# A nanobody against the acidic face of an XRE family regulator

An aspartate stood out on the target, sitting in a loop between other acidic residues and forming the only salt bridge with the starting nanobody. The target was a DNA-binding XRE family transcriptional regulator from Bacillales, possibly a single domain of it. All structures and effects described here came from computational prediction, not measurement.

Target sequence: MSLGSTISKKRKSLKLSQEYVAEQLGVSRQAVSKWEKNQSEPSTLNLIKLADLFDSDIGELVSPSDNAEEQKDAKTQLDRGQKDIKM

Starting nanobody: EVQLVESGGGLVQPGGSLRLSCAASGFNLEGYIISWVRQAPGKGLEWVSYILSLLDLINYADSVKGRFTISRDNSKNTLYLQMNSLRAEDTASYYCARGLSLDPEKGVWGQGTLVTVSS

Numbering runs sequentially along each chain and follows no antibody scheme. The aspartate was target Asp55, paired with Arg98 of CDR3. Nearby, binder Ile33 and Leu100 met target Asp52, while CDR1 lay along target Ser56, Asp57 and Ile58. CDR2 leucines covered target Ile48 and Ile58. Each variant was compared with its parent, the best design up to that point.

## CDR2 and the hydrophobic patch

Y50V/L57Y was predicted to bind far worse, and the starting design remained the parent. Binder Tyr50 had made no lasting contact, and Leu57 had only grazed target Ile48. The variant could not be placed reliably on the target, a loss these sparse contacts did not explain.

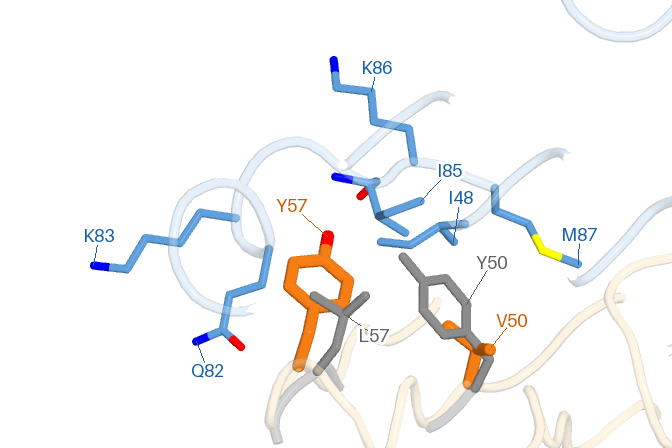
Y50V/L57Y on the parent's pose near target Ile48, Lys83 and Ile85, with old side chains gray, new ones orange and target residues blue. These views use one predicted model apiece and draw its polar contacts as dashes; the text goes by what most predictions agree on, which may be fewer bonds.

With L55Y/S101K, predicted affinity rose, and both mutations were kept. Binder Leu55 had touched only target Ile48. Tyrosine also reached target Thr44, Ile58, Asp66 and Gln71 and hydrogen-bonded to Asp66, plausibly suiting a greasy patch with a polar rim. In CDR3, Lys101 bonded to target Gln24, where serine had been idle. CDR2 also gained hydrogen bonds to target Lys75 and Asp79, although binder Ile33 left target Asp52. Neither mutation could be credited alone.

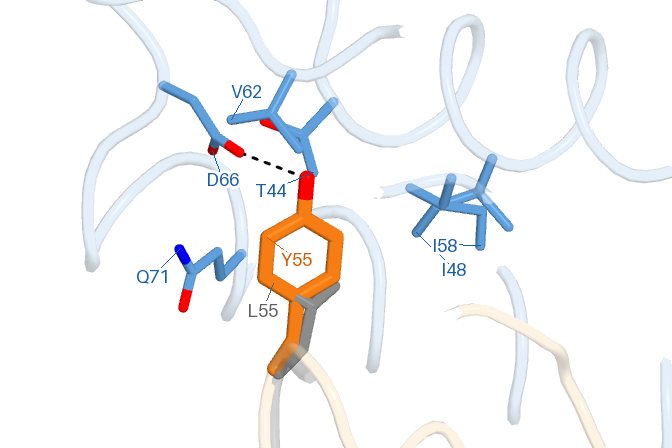
L55Y among target Thr44, Ile48, Ile58, Asp66 and Gln71, with the old binder laid onto the new pose.

Y55H sent computed binding sharply down and was discarded. No dependable pose remained. Histidine is smaller and more polar than tyrosine, so it probably could not both cover target Ile48 and reach Asp66.

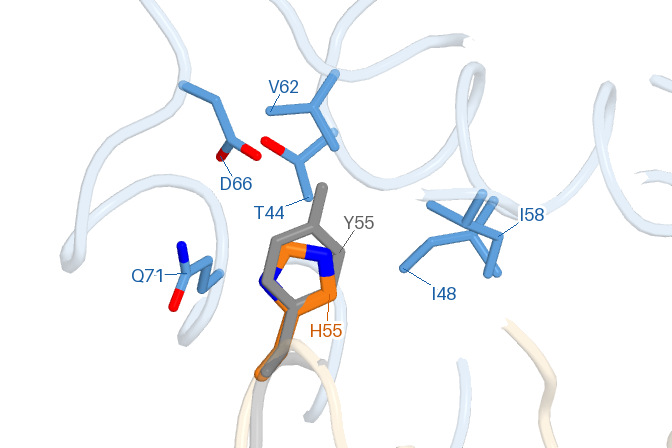
Y55H on the parent's pose, facing target Ile48, Ile58 and Asp66.

## CDR1, CDR3 and the acidic stretch

R98F was predicted to bind much worse and was dropped. It put an uncharged ring in place of the CDR3 arginine paired with target Asp55. The binder no longer settled in a defined position, suggesting that the salt bridge was an anchor.

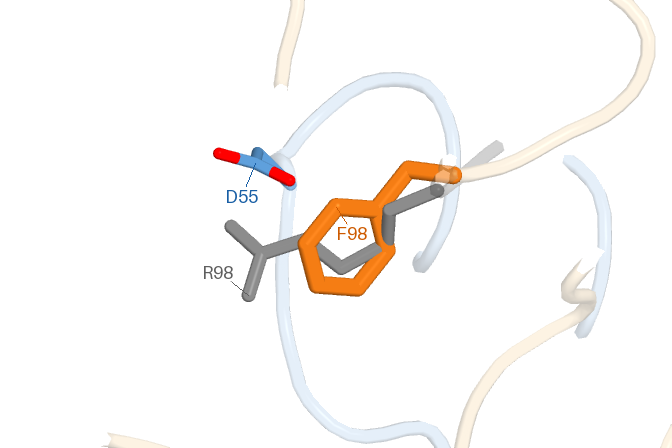
R98F on the parent's pose beside target Asp55.

Predicted affinity fell steeply for Y32W/L57T/L100F, leaving the parent unchanged. Binder Tyr32 had lain against target Ser56 and Asp57, bonding to the latter's backbone. Binder Leu57 had rested on target Lys75, and the Leu100 backbone had bonded to target Asp52. Larger rings may have crowded the site while threonine gave up nonpolar surface, but the pose was too uncertain to tell.

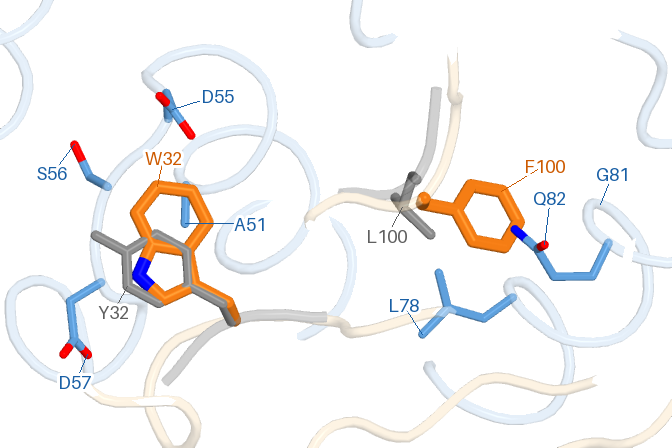
Y32W and L100F on the parent's pose near target Asp55, Ser56, Asp57 and Leu78.

For Y55F/R98M/D103K, computed binding dropped a long way, and the set was rejected. The binder lost both the hydroxyl that met target Asp66 and the charge that met target Asp55, while Asp103 of CDR3 had no stable partner to lose. No clear pose emerged, and the hydroxyl's own worth stayed unknown.

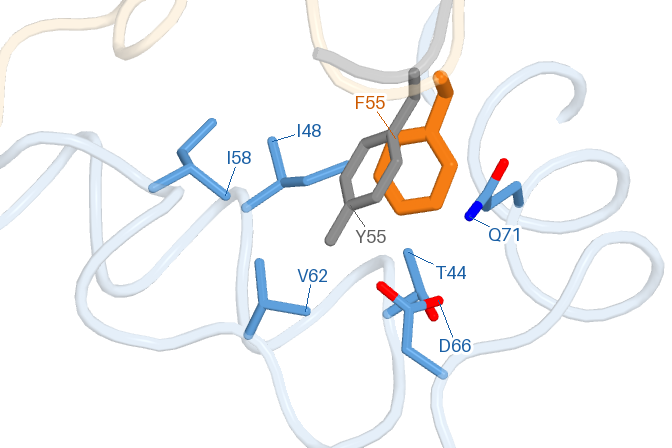
Y55F on the parent's pose near target Ile48, Asp66 and Gln71.

G31D/I33L/R98Y was set aside after predicted affinity fell heavily. In the parent, binder Gly31 had bonded backbone to backbone with target Ile58, and Ile33 had touched target Ile48. The variant, which had no trustworthy pose, removed the salt bridge to target Asp55 and put a negative charge near target Asp57. Either could have been costly.

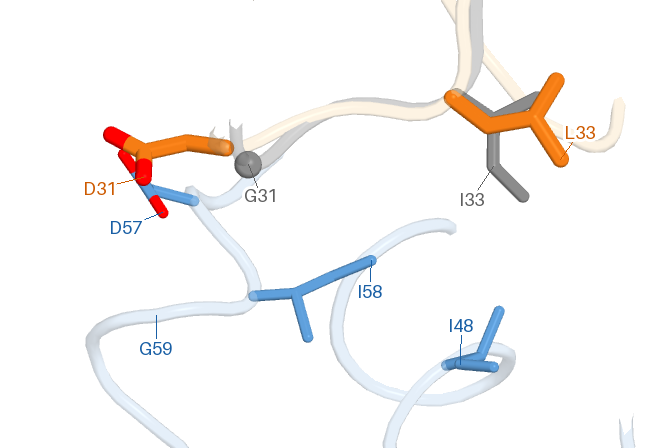
G31D and I33L on the parent's pose near target Ile48, Asp57 and Ile58.

G99K was also predicted to bind far worse and was not kept. Binder Gly99 had merely brushed target Asp52. Although lysine complements an acid, the complex became ill-defined. CDR3 may have lacked room for the side chain or needed glycine's flexibility there.

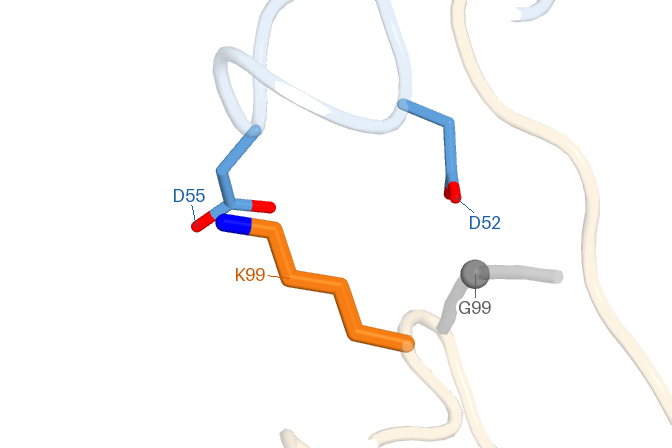
G99K on the parent's pose beside target Asp52 and Asp55.

Computed binding went up with L54F/G107R, which became the parent. In CDR2, Phe54 kept leucine's contact with target Ile58 and extended to Gly59. In CDR3, where glycine had made no regular contact, Arg107 formed salt bridges with target Asp52 and Asp55 and bonded to the Asp52 backbone. Arginine's broad charged tip suits clustered acids, though the ring may have shared in the gain.

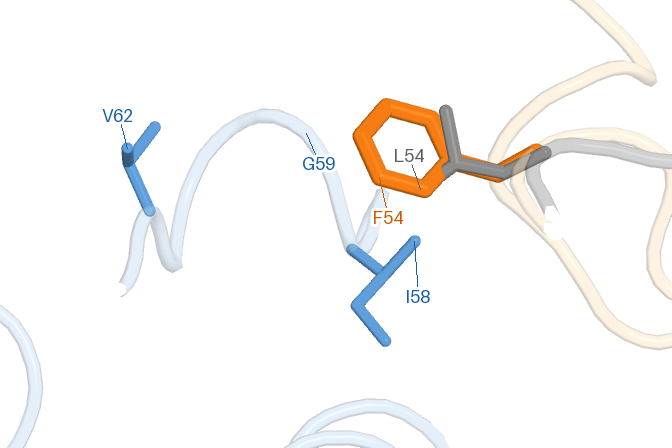
L54F against target Ile58, Gly59 and Val62.

L57M/R107I brought a large fall in predicted affinity and was abandoned. Methionine replaced the binder leucine resting on target Lys75, and isoleucine could offer no charge to target Asp52 or Asp55. The lost salt bridges seemed the likelier reason that no convincing pose was found.

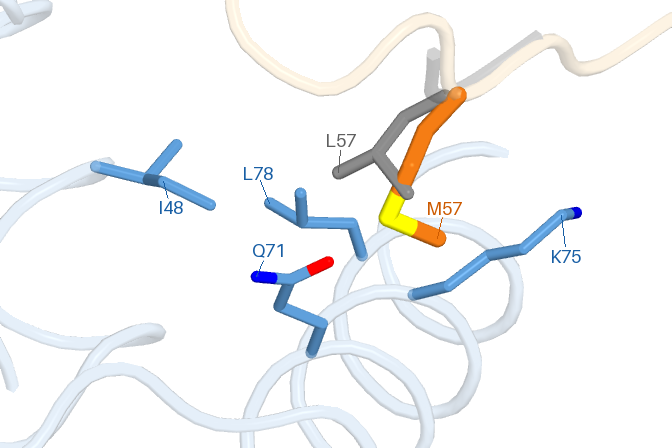
L57M on the parent's pose near target Ile48, Gln71, Lys75 and Leu78.

## The binder loops and the edges of the site

P104R was predicted to bind better and was carried forward. The CDR3 proline had not engaged the target, whereas Arg104 lay against target Met87 and made a backbone hydrogen bond with Lys86, at the C-terminal tail. Framework Val37 and Leu45 picked up target Ile85, and binder Tyr50 reached target Leu78. Proline lacks a backbone NH and restricts a loop's shape, so its removal may have helped the chains pair.

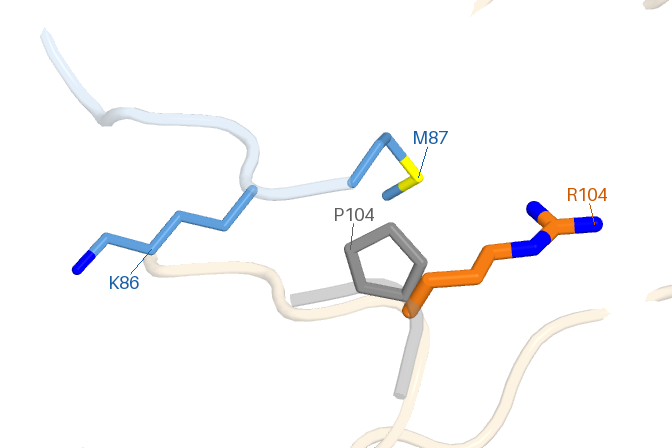
P104R beside target Lys86 and Met87.

Computed binding went far down with F54G/R98Q/R107K, so the parent stood. Glycine removed the binder ring covering target Ile58, Gly59 and Val62, and glutamine removed a charge facing target Asp55. Lysine kept the charge at binder position 107, but the variant had no credible pose, and its ability to replace arginine could not be judged separately.

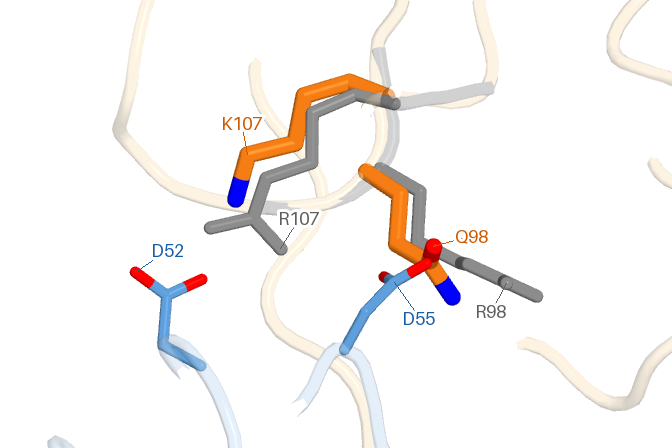
R98Q and R107K on the parent's pose near target Asp52 and Asp55.

L102D/R104I was turned down on a steep fall in predicted affinity. Both original CDR3 residues had made backbone bonds with target Lys86, and Arg104 had also touched Met87. The placement became unreliable, perhaps because aspartate and branched isoleucine reshaped the loop or suited the tail poorly.

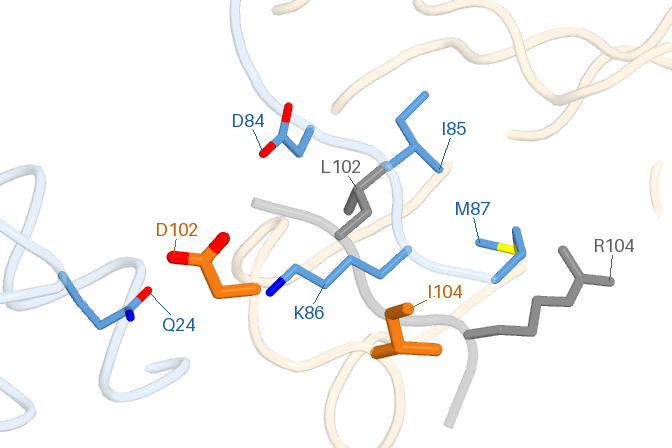
L102D/R104I on the parent's pose along target Asp84, Ile85, Lys86 and Met87.

Predicted affinity rose with E30Y/G31A/L57F, the next parent. Binder Leu57 had touched only target Lys75, but phenylalanine spread across Ile48, Gln71, Ala74, Lys75 and Leu78, a helical surface with ample nonpolar area. Binder Ala31 kept the backbone bond to target Ile58 and added contact with Asp57, while position 30 remained unengaged. Binder Trp47 and Asp103 gained contacts with the tail, and Tyr55 left target Ile58. The ring seemed the main contributor but was not tested alone.

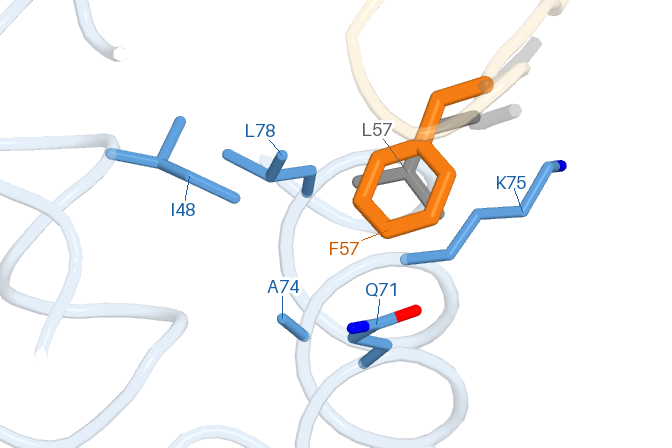
L57F among target Ile48, Gln71, Ala74, Lys75 and Leu78.

I58F/L102W was predicted to bind much worse and went no further. Binder Ile58 had bonded through its backbone to target Lys75, while Leu102 had lain on target Ile85 and paired with the Lys86 backbone. No firm pose survived, possibly because bulky rings disturbed these close approaches.

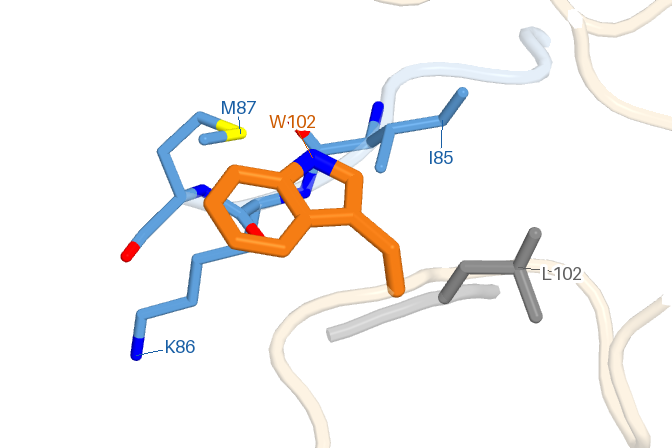
L102W on the parent's pose near target Ile85, Lys86 and Met87.

With R98H/R107S, computed binding plunged, and the parent was retained. The binder lost both arginines facing target Asp52 and Asp55, along with any well-defined pose. Histidine is mostly uncharged at neutral pH and serine is short and neutral, so neither was likely to sustain a salt bridge.

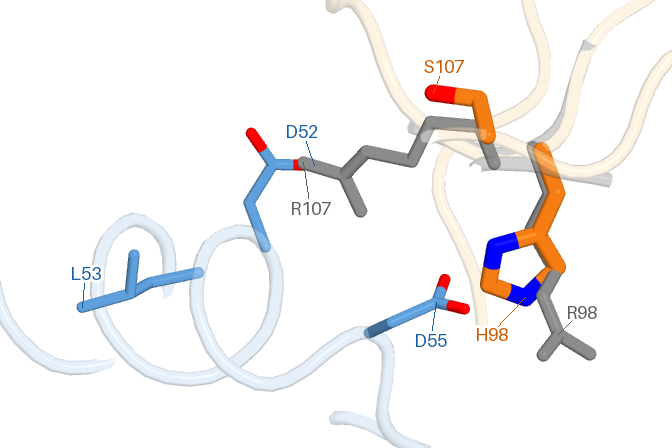
R98H/R107S on the parent's pose near target Asp52 and Asp55.

A31F/Y55T lowered predicted affinity greatly and was discarded. Phenylalanine added bulk where binder Ala31 sat close to target Asp57 and Ile58. Threonine was probably too short to span target Thr44, Ile48, Asp66 and Gln71 as tyrosine had. Either might explain the unresolved pose.

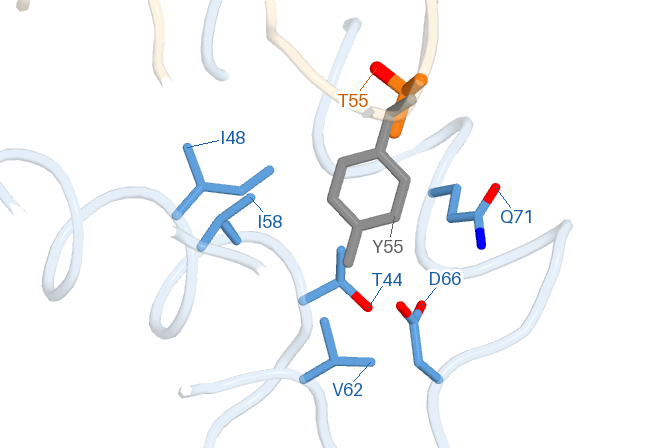
Y55T on the parent's pose near target Thr44, Ile48, Asp66 and Gln71.

Y32W/Y50L was predicted to bind far worse and was not adopted, although it kept a defined pose. Binder Trp32 touched target Asp55, Ser56 and Asp57 but lacked tyrosine's hydrogen bond to the Asp57 backbone. Binder Leu50 lost tyrosine's bond to target Asp79. Binder Tyr55 and Leu100 gained some packing, while Ala31 left target Asp57 and the framework's Val37 and Leu45 left target Ile85. The added packing apparently could not offset these losses.

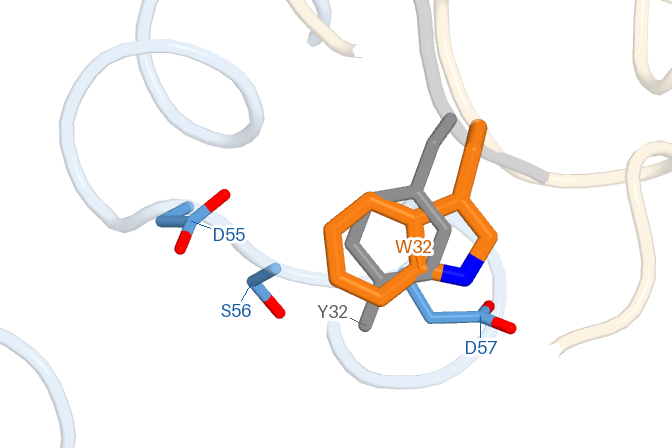
Y32W beside target Asp55, Ser56 and Asp57.

## The whole interface

The best design carried E30Y/G31A/L54F/L55Y/L57F/S101K/P104R/G107R. It was predicted to bind far better than the start, with a confidently modelled interface.

Final nanobody: EVQLVESGGGLVQPGGSLRLSCAASGFNLYAYIISWVRQAPGKGLEWVSYILSFYDFINYADSVKGRFTISRDNSKNTLYLQMNSLRAEDTASYYCARGLKLDREKRVWGQGTLVTVSS

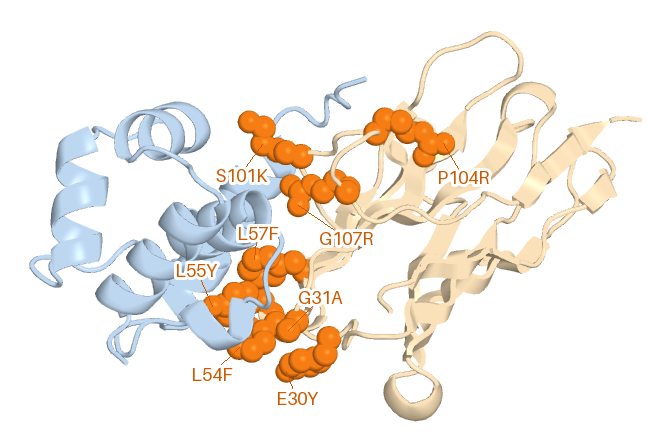
The final complex, with the target pale blue, the binder pale orange and side chains that differ from the start as orange spheres.

The predictions favored arginines at binder positions 98 and 107, facing target Asp55 and Asp52. They also favored an aromatic CDR2, with Phe54 over target Ile58, Gly59 and Val62, and Phe57 between target Ile48 and Leu78. Tyrosine suited binder positions 32, 50 and 55, where it hydrogen-bonded to target Asp57, Asp79 and Asp66, respectively. A proline-free position 104 let CDR3 pair with target Lys86 in the model, while Leu102 and the framework covered target Ile85. That tail might behave differently if the protein continues beyond this sequence.

The predictions argued against neutralizing either anchoring arginine, shrinking Tyr55, or replacing the small residues at binder positions 31 and 99 with large or charged ones. Most of these preferences came from combined mutations; the clearest individual warnings were Y55H, R98F and G99K.